# Side-chain swaps in an antibody against a DUF3846 protein

The target is a DUF3846 domain-containing protein from Eubacteriales: MKDEKIKVLALLPMELPKEIELDNTLEAMQKFVDGNIECLTFYDSGSEVILVCNDEGKLLGLPLNRPLWDGADVLAGPGFLAGCDSEGNLTSLPQSAMDFYKEKFRAFIIEI

The starting antibody Fv, with heavy and light chains each numbered sequentially: VH: QVQLQESGPGLVKPSETLSLTCTVSGFPVNSRSIHWVRQAPGKGLEWLGVITSTGREIYNTPFTSRLTISVDTSKNQFSLKLSSVTAADTAVYYCARSQSSVISHWGQGTLVTVSS VL: EIVLTQSPDFQSVTPKEKVTITCRASQSVGKLLHWYQQKPDQSPKLLIKHASILESGIPSRFSGSGSGTDFTLTINSLEAEDAATYYCQQYFRTPLTFGQGTKLEIK

In silico complex, binder last:
Amino acid sequence: MKDEKIKVLALLPMELPKEIELDNTLEAMQKFVDGNIECLTFYDSGSEVILVCNDEGKLLGLPLNRPLWDGADVLAGPGFLAGCDSEGNLTSLPQSAMDFYKEKFRAFIIEI
Amino acid sequence: QVQLQESGPGLVKPSETLSLTCTVSGFPVNSRSIHWVRQAPGKGLEWLGVITSTGREIYNTPFTSRLTISVDTSKNQFSLKLSSVTAADTAVYYCARSQSSVISHWGQGTLVTVSS
Amino acid sequence: EIVLTQSPDFQSVTPKEKVTITCRASQSVGKLLHWYQQKPDQSPKLLIKHASILESGIPSRFSGSGSGTDFTLTINSLEAEDAATYYCQQYFRTPLTFGQGTKLEIK
């Protein structure tokens, strides 16, 4: 069953990762990333974790956020990490994953 | 299935405005970025600009004063207008769709010749 | 703006040979570098995305590698149908840019 709100890890350019609550709706997610969403899958924490970000962030020239996958890609603009259930629905990020990615994404890109 | 098709006049006189449409199907209009790319005969590919899914327009620098990209959601059409054309604007014009930071679907292209 | 320089501009090749095409960016594009194939009178066709990921339906003889500024497209065991012009393209920053192209001909 889909919760009305989920706890996610917000990744904002030039900011440390931050736990927030977000309405579990497409509209709220699109507003957060300022555009269409893109879902990227991570397994580093031992469970499936979804990074939700702006599909058009690089076209829009949004501030660079973090390198992904050892620099294979770069996140531009706001994004957030959420959990995923067996049916592909976004869920709250488990606390163990929350703690793991707070450390993993502690460093961010500084644009000068 | 994703389809894009360019249409417009094949011949345009110098100093006039080149006007093209790109009719799309197989995806919601305003759900993806649509790019315009051209290729002069025997030459390489040149990116002209893009309209994002939210209606923002980004143009390549040489074209900012002459190029307009727009969308008509009721017709599933994107448009390109290039004003004050010269023979240097003779090219095949493509519209193309991107997703996840890659352009993956292209129209067939339409040749526009600028000639007196 | 980010300039992409391909090498070689042109190469005449024999079927079954290995072909290597390079693309050098004037500044880092990470892995946001894509490869397209264009046959005469056809639209460009995506071959390799994100430097090394093969697009669905593309033969496994095509591969890509690289990161940052130096990228390579490789065709292992060239086939006659691979005669085409190949372009690299960066999606790191607008304006999006293409390399000047590499034309491969058979024989």

Every structure and binding outcome here is a computational prediction, and none comes from an experiment.

1. Light Y91 rests against target L59. Does predicted binding survive light Y91W intact? Yes, and it improves, so this variant becomes the baseline. The tryptophan stays on L59, heavy I58 reaches target L60, and light K31 forms a backbone-to-backbone hydrogen bond with target A72. Meanwhile heavy V50 leaves L59, and heavy S100 and S101 lose hydrogen bonds to target E38 and K58. The new ring may settle the antibody into a better position.

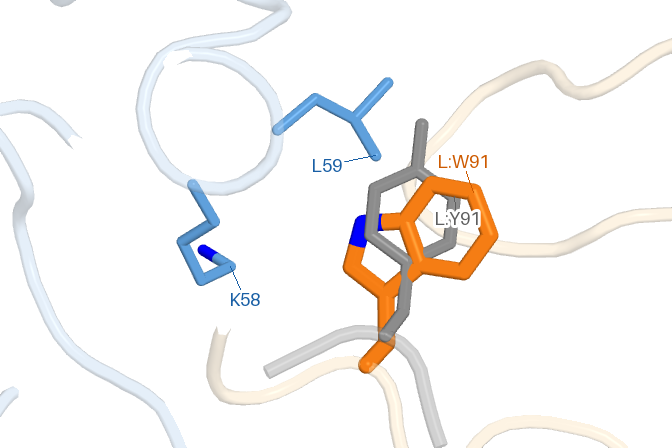
Light Y91W beside target K58 and L59, with the old side chain gray, the new one orange and target residues blue. Only one of the repeated predictions is pictured each time, with dashes for its possible hydrogen bonds; the text goes by what most predictions agree on, which may be fewer bonds.

2. Heavy S33 hydrogen-bonds to target E56, while light G30 grazes target G71 and A72. True or false: heavy S33V/light G30N and the baseline are predicted to bind about equally? False; the variant fares far worse, with no reliable bound structure. Valine has no hydroxyl to offer E56, which is a plausible cause, though the two swaps cannot be separated.

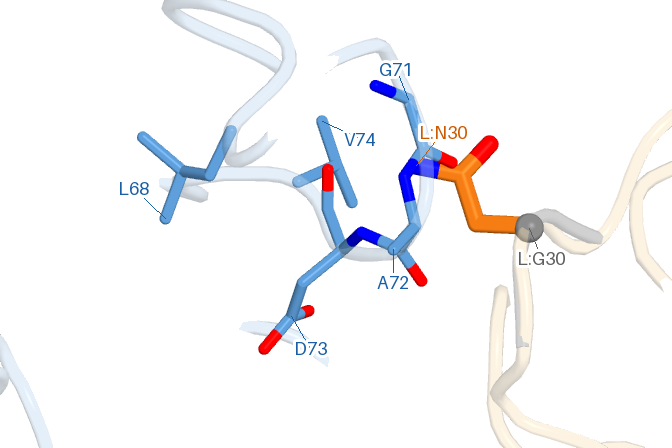
Light G30N, overlaid on the earlier design's pose, near target G71, A72 and D73.

3. Light W91 and L96 both press on target L59. How would light W91V/L96F change engagement with the target? It greatly weakens predicted engagement, leaving the antibody's placement uncertain. Shrinking one side chain and enlarging the other keeps both hydrophobic, but probably spoils the shape of the pocket around L59.

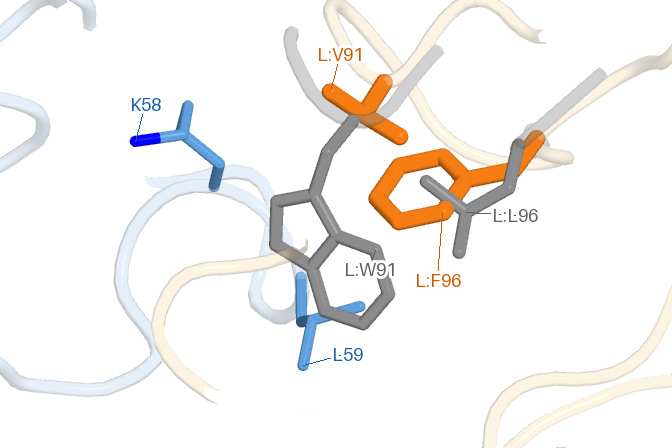
Light W91V/L96F with target K58 and L59.

4. Heavy T52 lies against target E56 and L60. Heavy R32 and T54 only brush E56, and T54 also skims target N36. Is heavy R32H/T52E/T54M an improvement or a regression in predicted binding? A large regression, and no dependable complex emerges. Glutamate at heavy 52 would put a negative charge beside target E56, so repulsion is a reasonable suspect, although the other swaps may contribute.

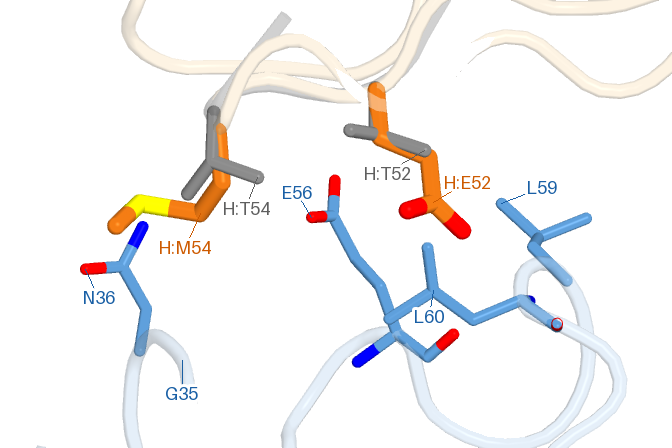
Heavy T52E/T54M, overlaid on the earlier design's pose, near target N36, E56 and L60.

5. Light L32 leans on target K58. Which word fits the predicted binding of light L32Y, stronger or weaker? Weaker, by a wide margin. There is no trustworthy structure to inspect, but this swap comes alone, so the loss belongs to it. Tyrosine's long, rigid side chain may not fit where leucine meets the lysine.

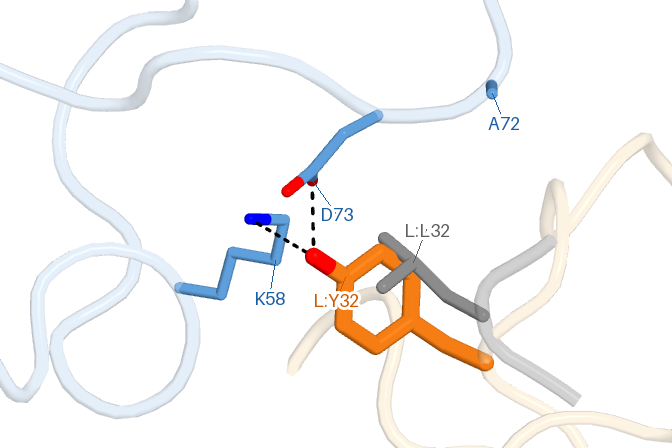
Light L32Y beside target K58, A72 and D73.

6. Heavy H35 also contacts target L59. Does heavy H35K reduce how well the antibody is expected to hold on? Yes, the predicted hold is sharply reduced, and the binding arrangement is unresolved. Lysine would bring a positive charge next to a hydrophobic leucine, and burying a charge without a partner is likely to be costly.

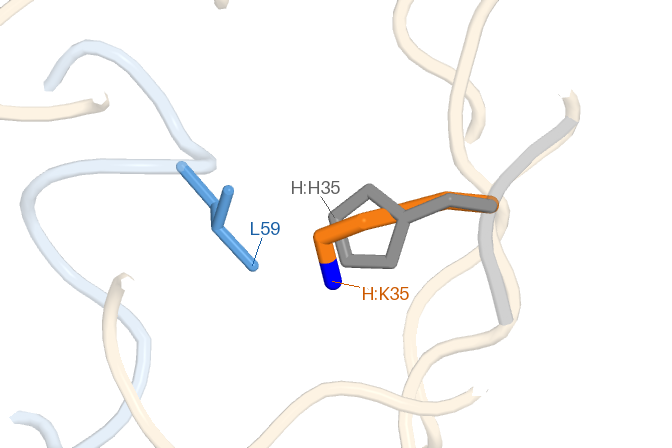
Heavy H35K, overlaid on the earlier design's pose, beside target L59.

7. Heavy T52 touches target E56 and L60, while light R93 rests on target L64 and forms a salt bridge with target E111. Does predicted binding survive heavy T52V/light R93M intact? No, it weakens. Valine keeps both contacts and adds target L59, and heavy S31 and S33 gain backbone hydrogen bonds to target N36 and E56. Methionine, however, finds no lasting contact, and light F92 slips off L64. Losing the salt bridge and nearby packing may outweigh the gains.

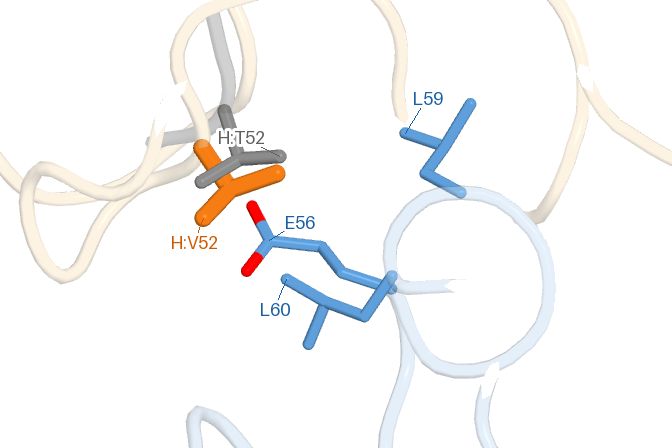
Heavy T52V among target E56, L59 and L60.

8. Heavy S101 grazes target K58, light G30 skims target G71 and A72, and light I53 has no consistent contact. True or false: heavy S101N/light G30Y/light I53T and the baseline are predicted to bind about equally? False; the variant does better and becomes the baseline. Light Y30 lies across target G71, D73 and V74. Heavy N101 only brushes target D55 and K58, light T53 still lacks a partner, and heavy I58 leaves target L60. The surface covered by tyrosine is the likeliest benefit, though no variant isolates it.

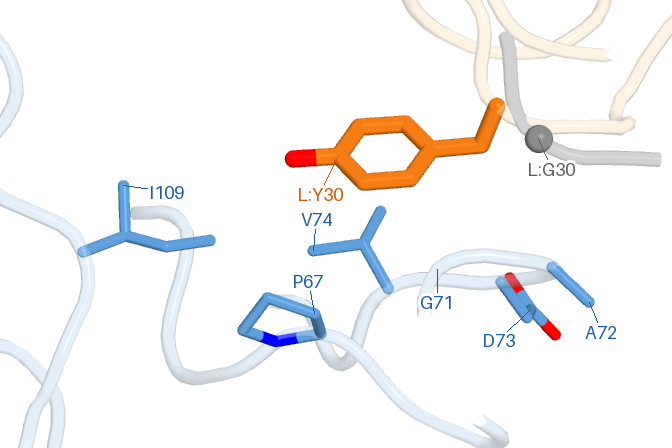
Light G30Y with target residues including G71, A72, D73 and V74.

9. Light K31 touches target A72 and shares a backbone hydrogen bond with it, while light W91 now contacts target K58 and L59. How would light K31G/W91F change engagement? It strengthens predicted engagement, and both swaps join the baseline. Glycine gives up the packing on A72 but keeps the hydrogen bond, which needs no side chain. Phenylalanine leaves K58 and stays on L59, where heavy V50 returns. The smaller ring may let the pocket close more neatly, but either swap could be responsible.

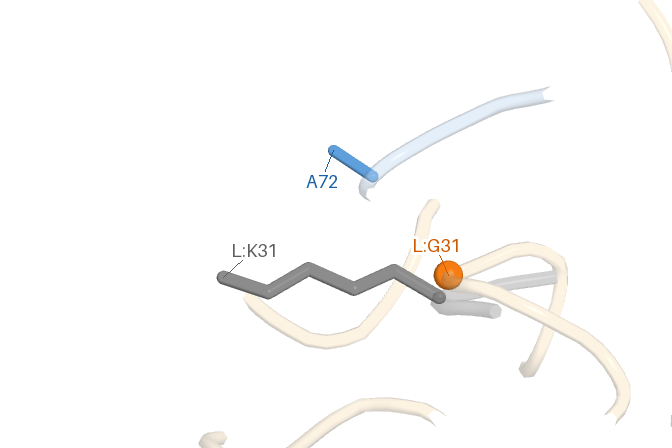
Light K31G beside target A72.

10. Light G31 bonds to the backbone of target A72, light L32 rests on target K58, and light R93 pairs with target E111. Is light G31P/L32D/R93K an improvement or a regression in predicted binding? A regression. Proline, which has no backbone NH, touches target D73 but loses the A72 bond. Aspartate gains a salt bridge to K58 while sitting near the similarly charged D73, and lysine fails to keep E111. Light F92 picks up K58, but heavy T52, light Y30 and light L96 each lose some packing. The new charge pair apparently cannot repay these costs.

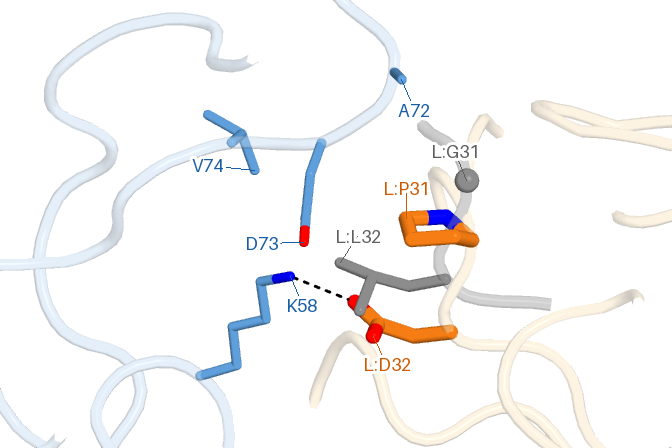
Light G31P/L32D with target K58, A72, D73 and V74.

11. Heavy T54 skims target N36 and E56, heavy R56 lies on target L60, and heavy I58 now meets target L59. Is the predicted binding of heavy T54Y/R56W/I58F stronger or weaker? Weaker. Tyrosine settles against target G35 and N36, tryptophan keeps L60, and phenylalanine spans L59 and L60. The aromatic rings touch more of the target, so the contacts do not explain the decline.

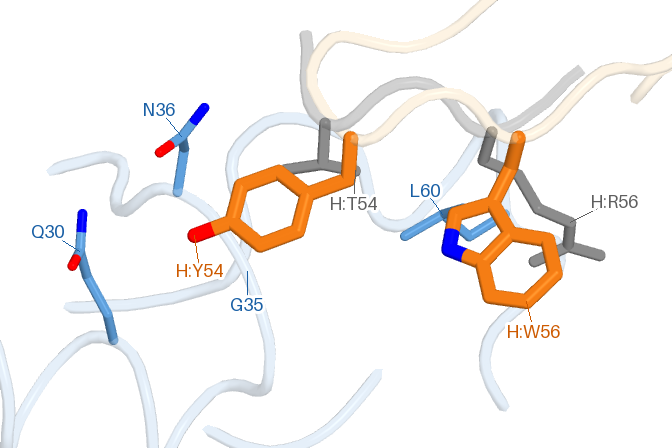
Heavy T54Y/R56W near target Q30, G35, N36 and L60.

12. Heavy S53 hydrogen-bonds to target N36 and E56, and its backbone also bonds to E56. Does heavy S53T reduce the antibody's hold? No, the predicted hold is essentially unaffected, and the baseline keeps serine. Threonine preserves these bonds and adds packing against E56. The hydroxyl common to both residues is probably what matters.

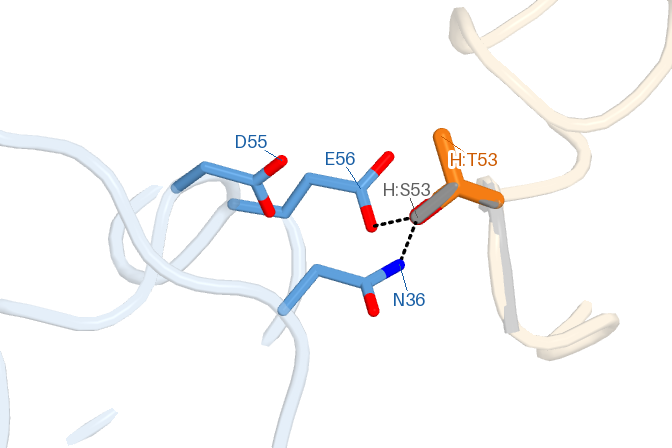
Heavy S53T beside target N36, D55 and E56.

13. Heavy T52 sits against target E56, and heavy S100 only just reaches target E38. Does predicted binding survive heavy T52H/S100H intact? No, it weakens. Heavy H52 bonds to target D55 and touches target L60, heavy H100 bonds to E38, and heavy S98 gains a bond to E56. Yet heavy S53 loses both its side-chain and backbone bonds to E56. That suggests the original arrangement around the glutamate is worth more than its replacements.

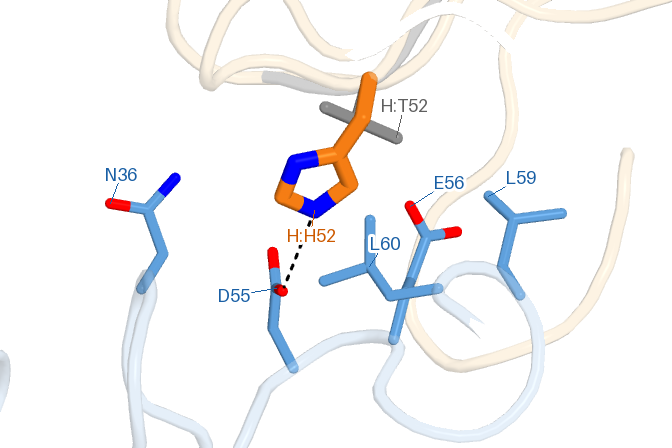
Heavy T52H among target N36, D55, E56, L59 and L60.

14. Heavy S53 bonds to target N36 and E56, which heavy T54 merely brushes. True or false: heavy S53T/T54Q and the baseline are predicted to bind about equally? True, and the baseline stands. Threonine again keeps the hydrogen bonds, while glutamine makes only glancing contact with target D34, G35, N36 and E56, seemingly too little to matter.

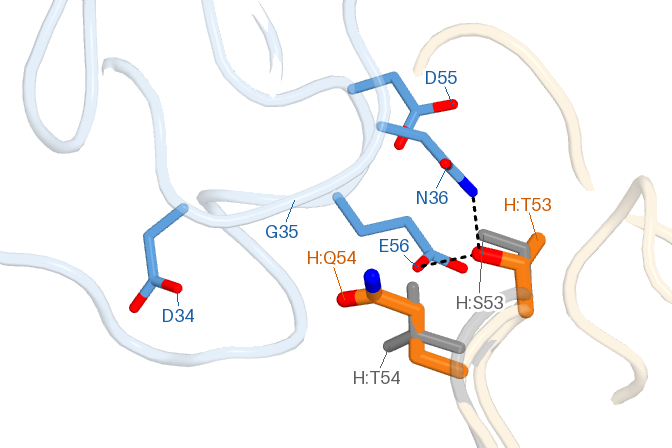
Heavy S53T/T54Q near target D34, G35, N36 and E56.

15. Light G31 makes its backbone bond with target A72, and light T94 borders target L59. How would light G31M/T94W change engagement? It severely weakens predicted engagement, with no convincing bound arrangement. Light 31 accommodates a long lysine in earlier baselines, so tryptophan crowding the L59 pocket seems the likelier cause, though methionine cannot be cleared.

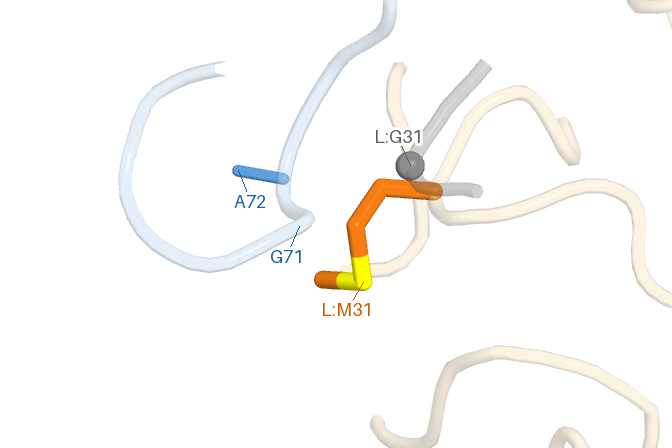
Light G31M beside target G71 and A72.

16. Light T94 meets target L59 with a small, branched side chain. Is light T94V an improvement or a regression in predicted binding? Neither; it performs on par, and threonine stays. Valine has nearly the same shape and keeps the L59 contact, suggesting that size matters more here than the hydroxyl.

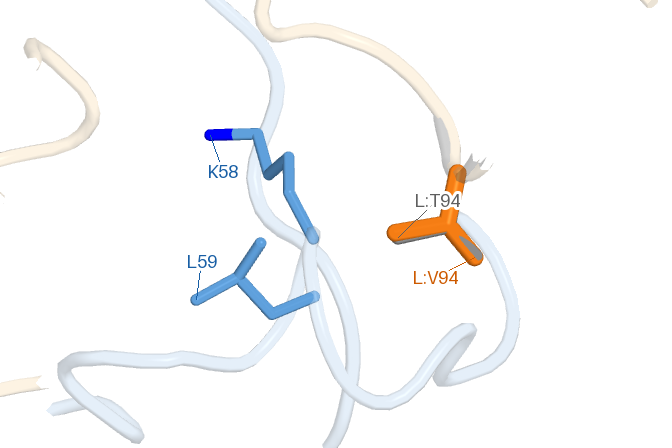
Light T94V with target K58 and L59.

17. Heavy S98 makes faint contact with target L59. Is the predicted binding of heavy S98Y stronger or weaker? Weaker. Tyrosine presses on L59 and hydrogen-bonds to the backbone of target D55. However, heavy S33 loses its bond to target E56, heavy T52 comes off E56, and heavy V50 leaves L59. The ring appears to win its contacts by displacing useful neighbors.

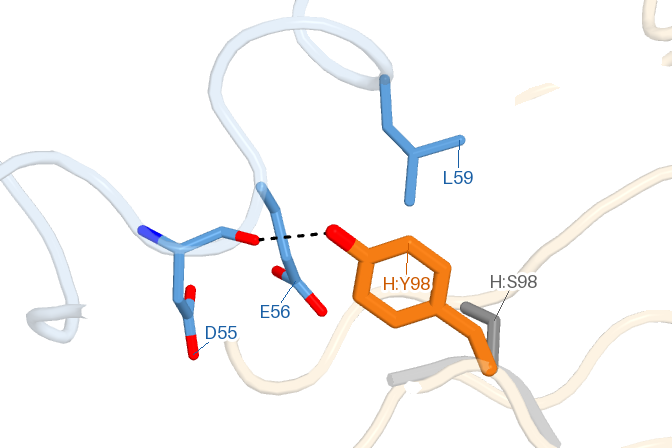
Heavy S98Y near target D55, E56 and L59.

18. Heavy R56 lies against target L60. Does heavy R56N reduce how well the antibody holds on? No, the predicted hold is about the same, and the baseline keeps arginine. Asparagine still touches L60, so neither arginine's length nor its charge seems necessary.

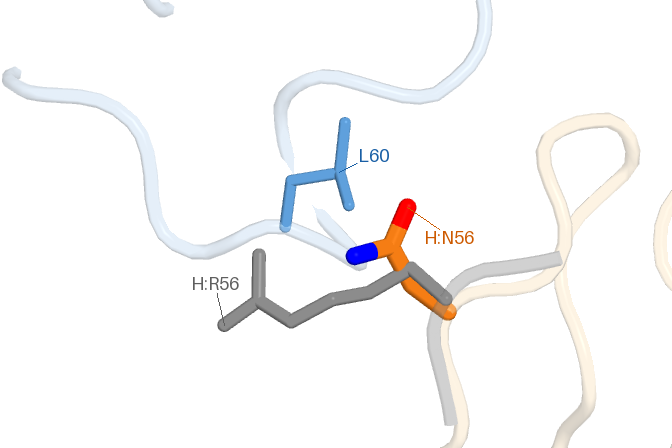
Heavy R56N beside target L60.

The best design is variant 9, which differs from the start by heavy S101N and light G30Y/K31G/I53T/Y91F and is predicted to bind far better. Its sequence is: VH: QVQLQESGPGLVKPSETLSLTCTVSGFPVNSRSIHWVRQAPGKGLEWLGVITSTGREIYNTPFTSRLTISVDTSKNQFSLKLSSVTAADTAVYYCARSQSNVISHWGQGTLVTVSS VL: EIVLTQSPDFQSVTPKEKVTITCRASQSVYGLLHWYQQKPDQSPKLLIKHASTLESGIPSRFSGSGSGTDFTLTINSLEAEDAATYYCQQFFRTPLTFGQGTKLEIK

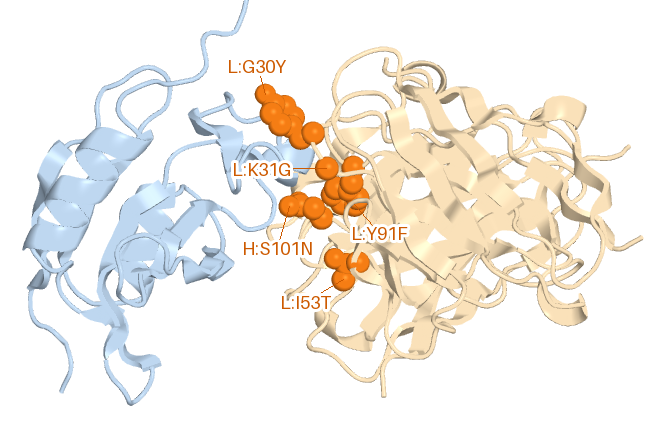
The whole final complex, with the target pale blue, the antibody pale orange and side chains that differ from the start as orange spheres.

The predictions favor a closely fitted, mostly hydrophobic pocket around target L59, lined by heavy H35, V50 and I58 and light F91, T94 and L96. Light 91 does well with an aromatic ring, and light 94 with a small branched residue. Beside the pocket, they favor hydroxyls at heavy 33 and 53 for target E56, with serine or threonine serving at 53 and threonine retained at heavy 52.

Elsewhere, the favored design has light Y30 covering target G71, D73 and V74, and a backbone at light 31 that can bond to target A72. Light L32 rests on target K58, light F92 covers target L64 and V74, and light R93 pairs with target E111. Heavy 54 and 56 tolerate glutamine and asparagine, respectively.

The predictions argue against adding charge or bulk at heavy 35, heavy 98 or light 32, and probably against a large residue at light 94 or proline at light 31. Above all, they discourage gaining new contacts at the expense of the existing bonds to target E56, A72 and E111.